Tuning an antibody Fv against a YlzJ-like protein

The target is a YlzJ-like protein from Lysinibacillus, or possibly one domain of it.

Target sequence: MGRNLEQININFCEQNGDVIITYDINDSLAALIPNVGDVVNIDGNYRAVSERAFTYSPRTITVTIYLEEL

The binder is an antibody Fv with a heavy and a light chain.

Starting design: VH: DVKLQESGGGSVKLGGSLKLSCVVSGFDVNENLMSWVRQTPEKRLELVAVIAPQSLIMYYPDNVKGRFTISRDNAENTLYLQMSSLKSEDTALYYCARLNYLDASFDYWGQGTSVTVSS VL: DIQLTQSPASLAVSLGQRATISCRASQSLSDDDYSLLHWYQHKPGQPPKLLIKYASELESGVPARFSGSGSGTDFTLNIHPVEEEDTATYYCQHILELPFTFGGGTKLEIK

Folding the sequences together gives this model.
């Protein structure tokens, strides 16, 4: 039985859906998930969040963050 | 081994500005949630700022929002806290700390740098 | 914001006895089987140190004389037997949501 609290899976993706990077956060940190219009720094490249998609499964929520060029 | 080293503290007048630095070794600042936590003269601990990995998203409690800015320099593996419009209640020992994103604990801390705001 | 009230504010305990420190939350910190509360030790001249996660899970390297219990809004840190090196201020921290807040601290002294 896992002892970690509910986790949110976060995928940062290109517009075509290719995953750039993924990680989990404790759901208590959900306020740190970027919103549409926020700017993020991926490996020194600044990108804007164009869309957020949510995938619900029995045990997890996955947030997919689609990135566009600035 | 992990080491977090703060610097930049000192005395500053009300309304003034100060920039704190935290040089990190043993892990990559860009890959981790990083934070500043302060200890007041009354020995209370208060979260001051959080910066998310791989992003420019930052979180600030209301009492410092708009006055403090957390940032990082990935090339120097250094975390910053820019403080402005300083108030007497900002007098504290400021710690750089890593926030573990799996369990939300503050698992690594520096030694702290002292900030005194005087009239 | 969630308020954490620690009691007592200070505590003097004889060497080898039991120290009991309370933390009370303004709302429930229970999430299924987990209590969303951590304990820290802050010794003079040193940075704070994580002792206990999720109310009861000892962090690696923490002596077994430290233990935590509680659920809902009421939590306890116990130190038994108390040793000279345990002189410190102890803080609880919730992790329900940002901003994470700390209790006001409990100063433990060995008399």
């Amino acid at each position: 039985m896992g002892r970690n609290l509910e986790q949110i899976n976060i995928n940062f993706c290109e517009q075509n859906g290719d995953v750039i990077i993924t990680y989990d956060i404790n759901d208590s940190l959900a306020a740190l998930i970027p919103n549409v219009g926020d700017v993020v720094n991926i490996d020194g490249n600044y990108r804007a969040v164009s869309e957020r998609a949510f995938t619900y499964s029995p045990r997890t929520i996955t947030v997919t963050i689609y990135l566009e060029e600035l | 081994d992990v080491k977090l080293q703060e610097s930049g503290g000192g005395s500053v007048k009300l309304g003034g500005s100060l920039k704190l630095s935290c040089v990190v070794s043993g892990f990559d600042v860009n890959e981790n949630l990083m934070s500043w936590v302060r200890q007041t003269p009354e020995k209370r601990l208060e979260l001051v700022a959080v910066i998310a990995p791989q992003s420019l998203i930052m979180y600030y409690p209301d009492n410092v929002k708009g006055r403090f800015t957390i940032s990082r320099d990935n090339a120097e593996n250094t975390l910053y806290l820019q403080m402005s419009s300083l108030k007497s209640e900002d007098t504290a020992l400021y710690y750089c700390a890593r926030l573990n994103y799996l369990d939300a604990s503050f698992d690594y801390w520096g030694q702290g740098t002292s900030v005194t705001v005087s009239s | 914001d969630i308020q954490l009230t620690q009691s007592p504010a200070s505590l003097a305990v004889s060497l080898g006895q039991r120290a009991t420190i309370s933390c009370r939350a303004s709302q429930s910190l229970s999430d299924d089987d987990y209590s969303l509360l951590h304990w820290y030790q802050h010794k003079p001249g040193q940075p704070p140190k994580l002792l206990i996660k999720y109310a009861s899970e000892l962090e690696s390297g923490v002596p077994a004389r430290f233990s935590g219990s509680g659920s809902g809004t009421d939590f306890t840190l116990n130190i038994h037997p108390v040793e000279e090196e345990d002189t410190a201020t102890y803080y609880c921290q919730h992790i329900l949501e940002l901003p994470f807040t700390f209790g006001g601290g409990t100063k433990l002294e060995i008399k």

The site includes strand residues I21 and Y23 through N26, loop residues S28 and L29, helical L32, and the target's N-terminal stretch. Binder residues are always marked heavy or light and are numbered sequentially along each chain; all other residues belong to the target. Every structure and binding effect here is computed, not measured. Each mutant is made from, and compared with, the best design so far.

Mutant 1. Heavy P53, in CDR-H2, rests against Y23, and light F100, in CDR-L3, lies on S28 and L29. What does heavy P53D/light F100L do? Prediction: Affinity decreases, and the starting design stays. The model finds no reliable binding arrangement. A charge beside an aromatic ring may be costly, as may a smaller side chain against L29, but the pair cannot be separated.

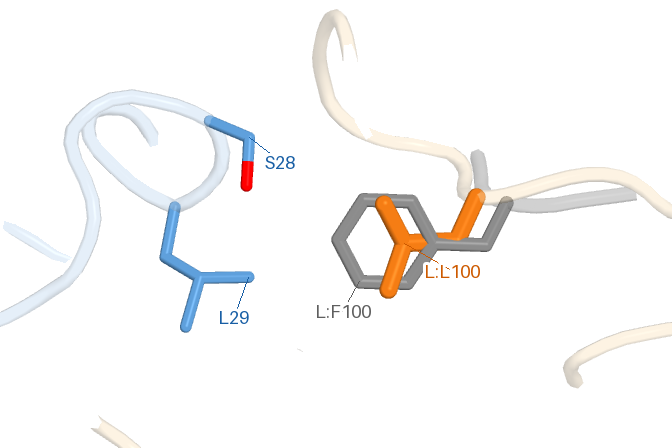
Light F100L near S28 and L29, with the old side chain gray, the new one orange and target residues blue. The close-ups each come from a single predicted structure, whose polar contacts are dashed; the text counts only contacts that most of the models share.

Mutant 2. Heavy L56, in CDR-H2, only grazes V39, V40 and N41. How does heavy L56F fare? Prediction: It comes out ahead and becomes the best design so far. The phenylalanine settles against F12, Y23 and P34, although light Y34 loses its hydrogen bond to the G2 backbone. The broad ring probably reaches nonpolar surface that leucine leaves uncovered.

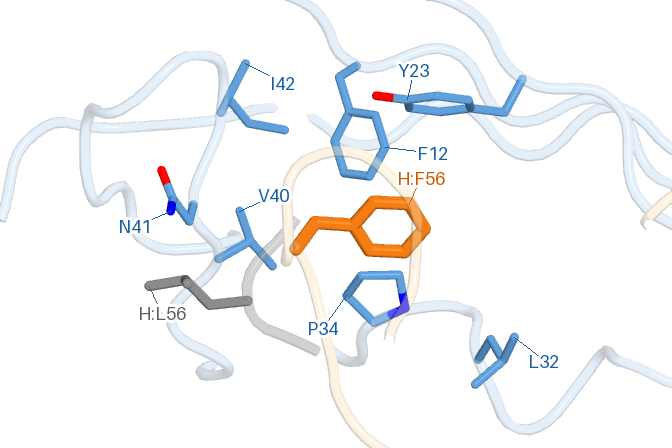
Heavy L56F, with the old binder laid onto the new pose, among F12, Y23, L32, P34, V40, N41 and I42.

Mutant 3. Heavy F56 now contacts F12, Y23 and P34. What follows from heavy F56H? Prediction: This is a poorer predicted binder, so phenylalanine stays. The complex cannot be modelled with confidence. Histidine is also aromatic, but it is smaller and more polar, which suggests that the patch needs hydrophobic surface as well as a ring.

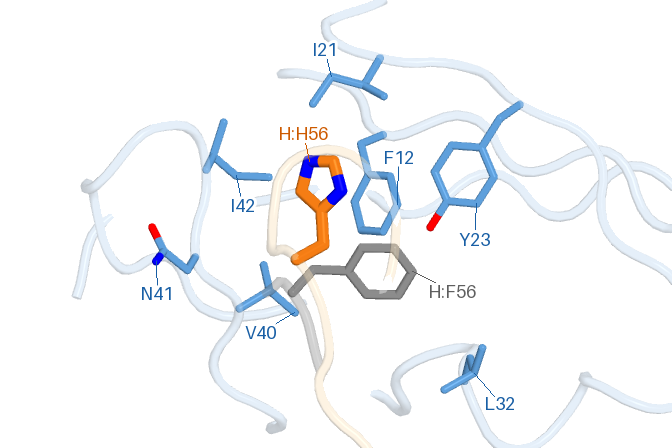
Heavy F56H near F12, I21, Y23, L32, V40, N41 and I42.

Mutant 4. Light F100 covers S28 and L29. What happens with light F100G? Prediction: The mutant underperforms in silico and is dropped. No dependable placement on the target emerges. Glycine removes the side chain entirely, probably uncovering L29 and perhaps loosening CDR-L3.

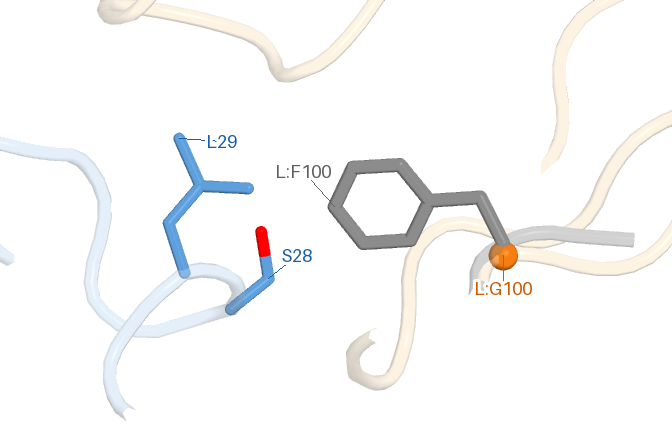
Light F100G beside S28 and L29.

Mutant 5. Heavy L33, in CDR-H1, brushes L29 and L32. What is the effect of heavy L33D? Prediction: Affinity decreases, and leucine is retained. The binding geometry becomes uncertain. A carboxylate facing these leucines would give up water without gaining a polar partner, so even a light contact may be sensitive to charge.

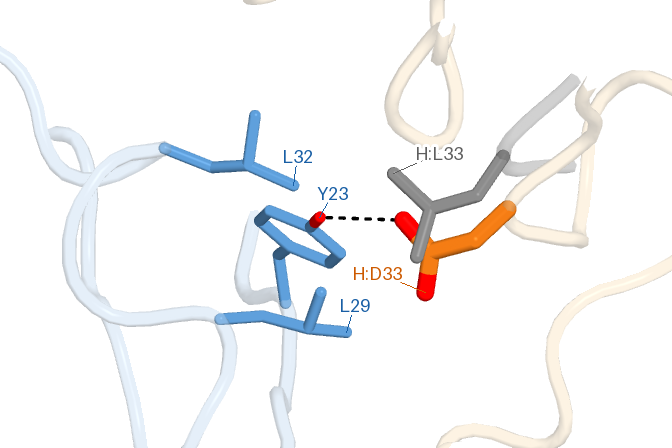
Heavy L33D near Y23, L29 and L32.

Mutant 6. Light L36, in CDR-L1, skims L5, while light I95, in CDR-L3, makes a backbone hydrogen bond to S28. How does light L36V/I95L compare? Prediction: The two designs are about level, and neither mutation is kept. Light V36 has no persistent target contact, and light L95 preserves the bond. The L5 contact seems dispensable, and a backbone bond can survive a similar side chain.

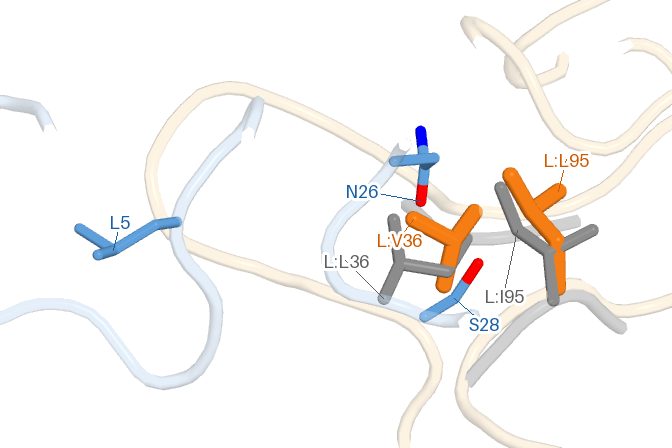
Light I95L and L36V with L5, N26 and S28.

Mutant 7. Heavy Q54, in CDR-H2, makes only glancing contact with I21, Y23, N41 and D43. What does heavy Q54S change? Prediction: Affinity is essentially unchanged, so glutamine stays. Serine forms a hydrogen bond to Y23. That bond may do little more than replace one with water, leaving no net gain.

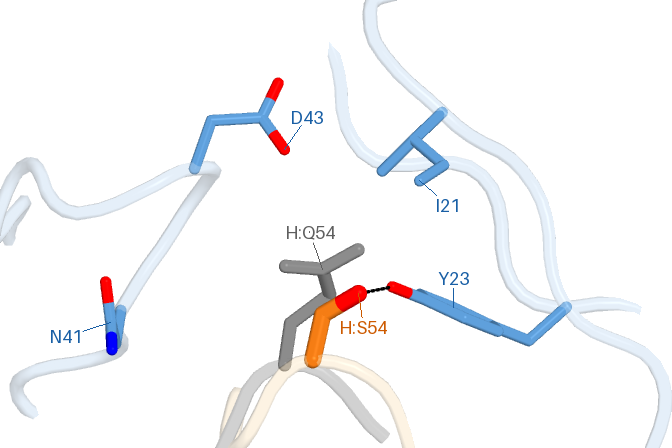
Heavy Q54S near I21, Y23, N41 and D43.

Mutant 8. Heavy L33 lightly meets L29 and L32. Heavy Y101, in CDR-H3, lies against D24 and I25 and pairs with N26 through a backbone-to-backbone hydrogen bond. Where does heavy L33W/Y101R land? Prediction: It roughly ties and is set aside. Tryptophan contacts Y23, I25 and L32, while arginine keeps the tyrosine's contacts and adds a hydrogen bond to the D24 backbone. Heavy A52 and P53 gain interactions with Y23, and heavy F56 trades P34 for I20. The added contacts do not explain the tie, though gains and rearrangement may cancel.

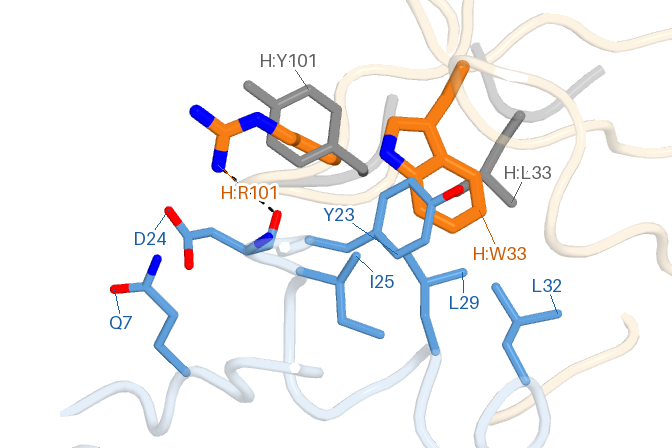
Heavy Y101R and L33W among Q7, Y23, D24, I25, L29 and L32.

Mutant 9. Heavy Y101 still rests on D24 and I25 and bonds to N26. What about heavy Y101T alone? Prediction: It performs about the same in silico, and tyrosine remains. Threonine keeps I25 and the N26 bond, and hydrogen-bonds to the D24 backbone. Heavy F56 leaves F12, Y23 and P34, while contacts form elsewhere with L32, D24 and G2. Tyrosine, arginine and threonine all preserve the backbone pairing, which probably matters more than the side chain.

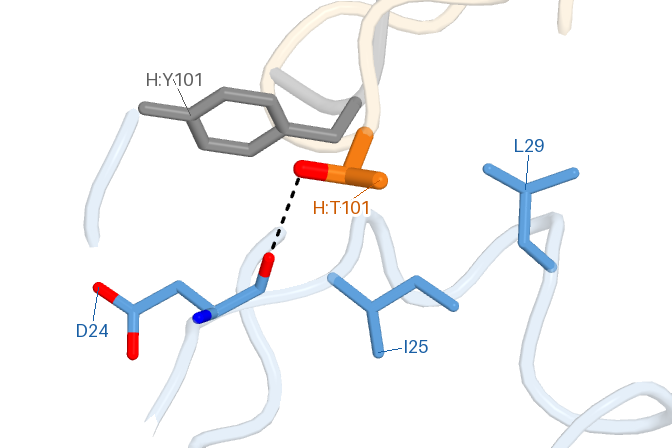
Heavy Y101T near D24, I25 and L29.

Mutant 10. Heavy L102, in CDR-H3, makes a backbone hydrogen bond to N26, and light L96, in CDR-L3, hardly reaches S28. What results from heavy L102Y/light L96E? Prediction: Affinity increases, and both mutations are carried forward. Heavy Y102 makes backbone hydrogen bonds to Q7 as well as N26, while light E96 remains marginal. The tyrosine may steady the loop against the target, but neither mutation is tested alone.

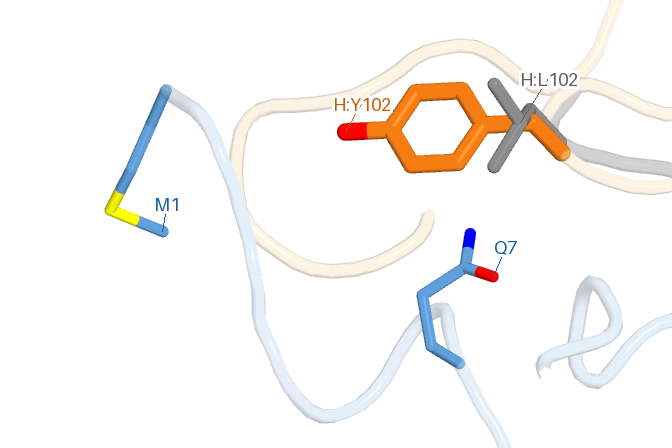
Heavy L102Y with M1 and Q7.

Mutant 11. Light Y34, in CDR-L1, leans on R3, and light F100 on S28 and L29. How does light Y34F/F100S do? Prediction: It comes out behind and is discarded. Light F34 contacts L5 instead, and light S100 has no lasting hold on the target. Heavy A104 picks up L29 and light D31 moves away from the like-charged D27, evidently without making up the loss. Removing the ring at light 100 is a plausible cause, as with glycine, though light Y34F may contribute.

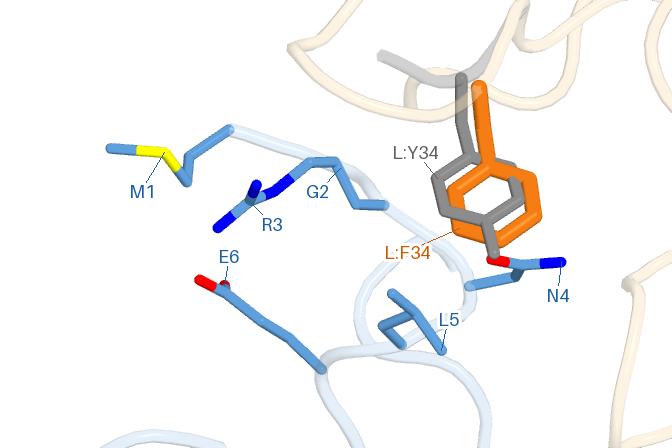
Light Y34F beside target residues M1 through E6.

Mutant 12. Heavy L99, in CDR-H3, just touches L29, and light D31, in CDR-L1, sits near the similarly negative D27. What comes of heavy L99F/light D31E? Prediction: Affinity decreases sharply, and both mutations are rejected. Neither new residue contacts the target consistently, and heavy Y59 loses A31. These changes hardly account for so large a drop. Phenylalanine might distort the base of CDR-H3, but the cause is unresolved.

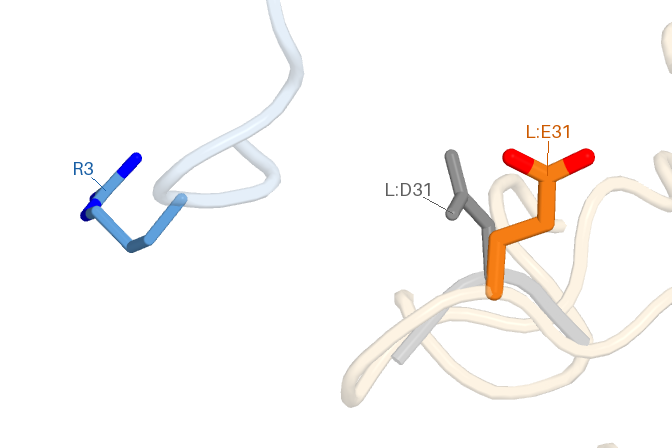
Light D31E near R3.

Mutant 13. Heavy P53 sits against Y23. How does heavy P53I perform? Prediction: It is a better predicted binder and takes over as the best design so far. Isoleucine keeps the Y23 contact, heavy Q54 hydrogen-bonds to Y23, and heavy N30 bonds to the N41 backbone. The gain comes even though heavy F56 leaves F12, Y23 and P34 and heavy E31 approaches the like-charged D43. Replacing proline may let CDR-H2 reseat while keeping a compact nonpolar group on Y23.

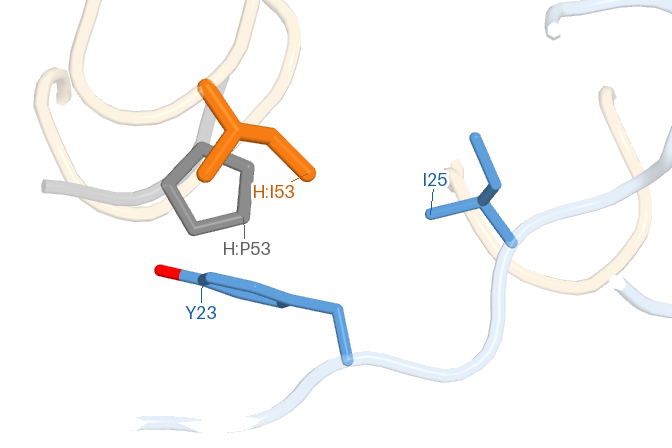
Heavy P53I beside Y23 and I25.

Mutant 14. Heavy L33 grazes L29 and L32. Heavy Q54 now hydrogen-bonds to Y23, contacts Y23 and I42, and pairs backbones with N41. What does heavy L33V/Q54F bring? Prediction: It outperforms its parent in silico, and both mutations are kept. Valine nestles against L32, and phenylalanine contacts F12, I21, Y23 and I42 while preserving the N41 pairing. Heavy L99 gains L29 as light L98 releases L32. Filling the hydrophobic patch plausibly outweighs the lost hydrogen bond to Y23, though the credit cannot be divided between the mutations.

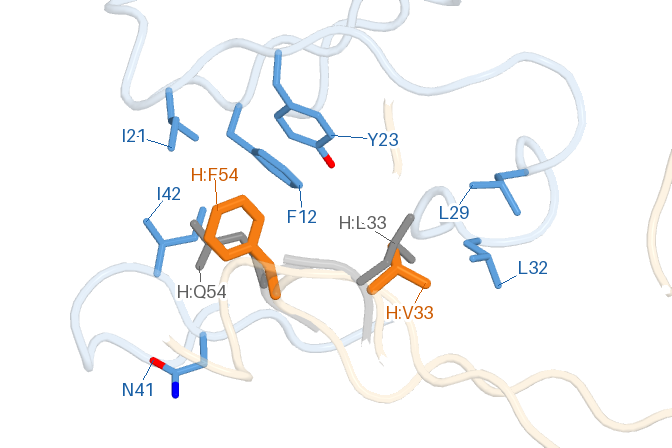
Heavy Q54F and L33V among F12, I21, Y23, L29, L32, N41 and I42.

Mutant 15. Heavy I53 contacts Y23, and light F100 contacts S28 and L29. What is the effect of heavy I53W/light F100L? Prediction: It comes out far behind and is not kept. Tryptophan spreads over I10, Y23, I25 and L32, and heavy V50 and light L98 gain L32, but light L100 only skims S28. The backbone hydrogen bonds from heavy Y102 to N26 and light I95 to S28 disappear. The bulky ring may shift the binder, the leucine may weaken its seat on L29, or both.

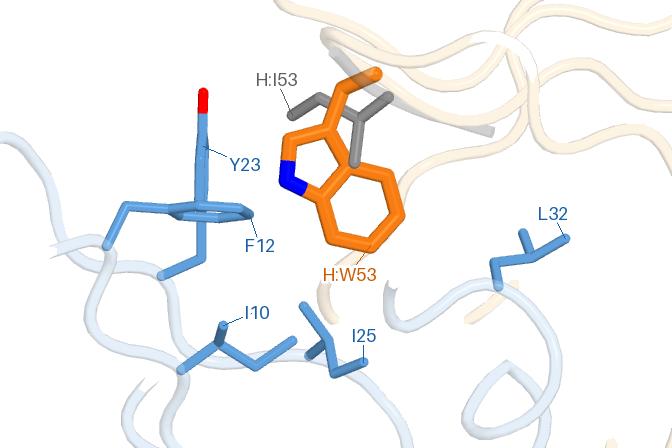
Heavy I53W among I10, F12, Y23, I25 and L32.

The best design overall is mutant 14, which carries heavy L33V/P53I/Q54F/L56F/L102Y and light L96E. It is a far better predicted binder than the starting design, and its interface is modelled with confidence.

Final design: VH: DVKLQESGGGSVKLGGSLKLSCVVSGFDVNENVMSWVRQTPEKRLELVAVIAIFSFIMYYPDNVKGRFTISRDNAENTLYLQMSSLKSEDTALYYCARLNYYDASFDYWGQGTSVTVSS VL: DIQLTQSPASLAVSLGQRATISCRASQSLSDDDYSLLHWYQHKPGQPPKLLIKYASELESGVPARFSGSGSGTDFTLNIHPVEEEDTATYYCQHIEELPFTFGGGTKLEIK

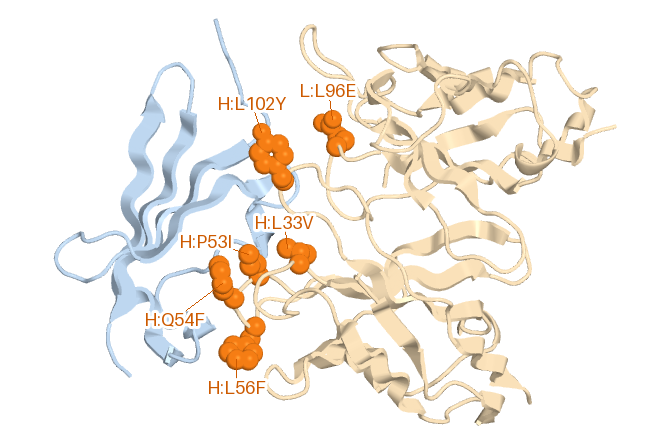
The whole final complex, with the target pale blue, the binder pale orange and side chains that differ from the start as orange spheres.

The predictions favor hydrophobic side chains in CDR-H2: isoleucine at heavy 53 against Y23, phenylalanine at heavy 54 against F12, I21, Y23 and I42, and phenylalanine at heavy 56, which ends up on V39 and Y46. They also favor nonpolar cover for the target's leucines, with heavy V33 and I57 on L32, and heavy L99, light L98 and light F100 on L29.

Backbone hydrogen bonds appear to anchor the rest, from heavy 101 and 102 to N26, heavy 102 to Q7, heavy 54 to N41 and light 95 to S28. Heavy 101 tolerates varied side chains, while tyrosine at heavy 102 is favored in combination with light E96.

The predictions argue against aspartate at heavy 33, histidine at heavy 56 and shrinking light F100, since every mutant lacking that ring falls behind. Aspartate or tryptophan at heavy 53 and phenylalanine at heavy 99 are also suspect, although each appears only alongside another mutation. Extra contacts are no guarantee of a predicted gain, especially when backbone hydrogen bonds are lost.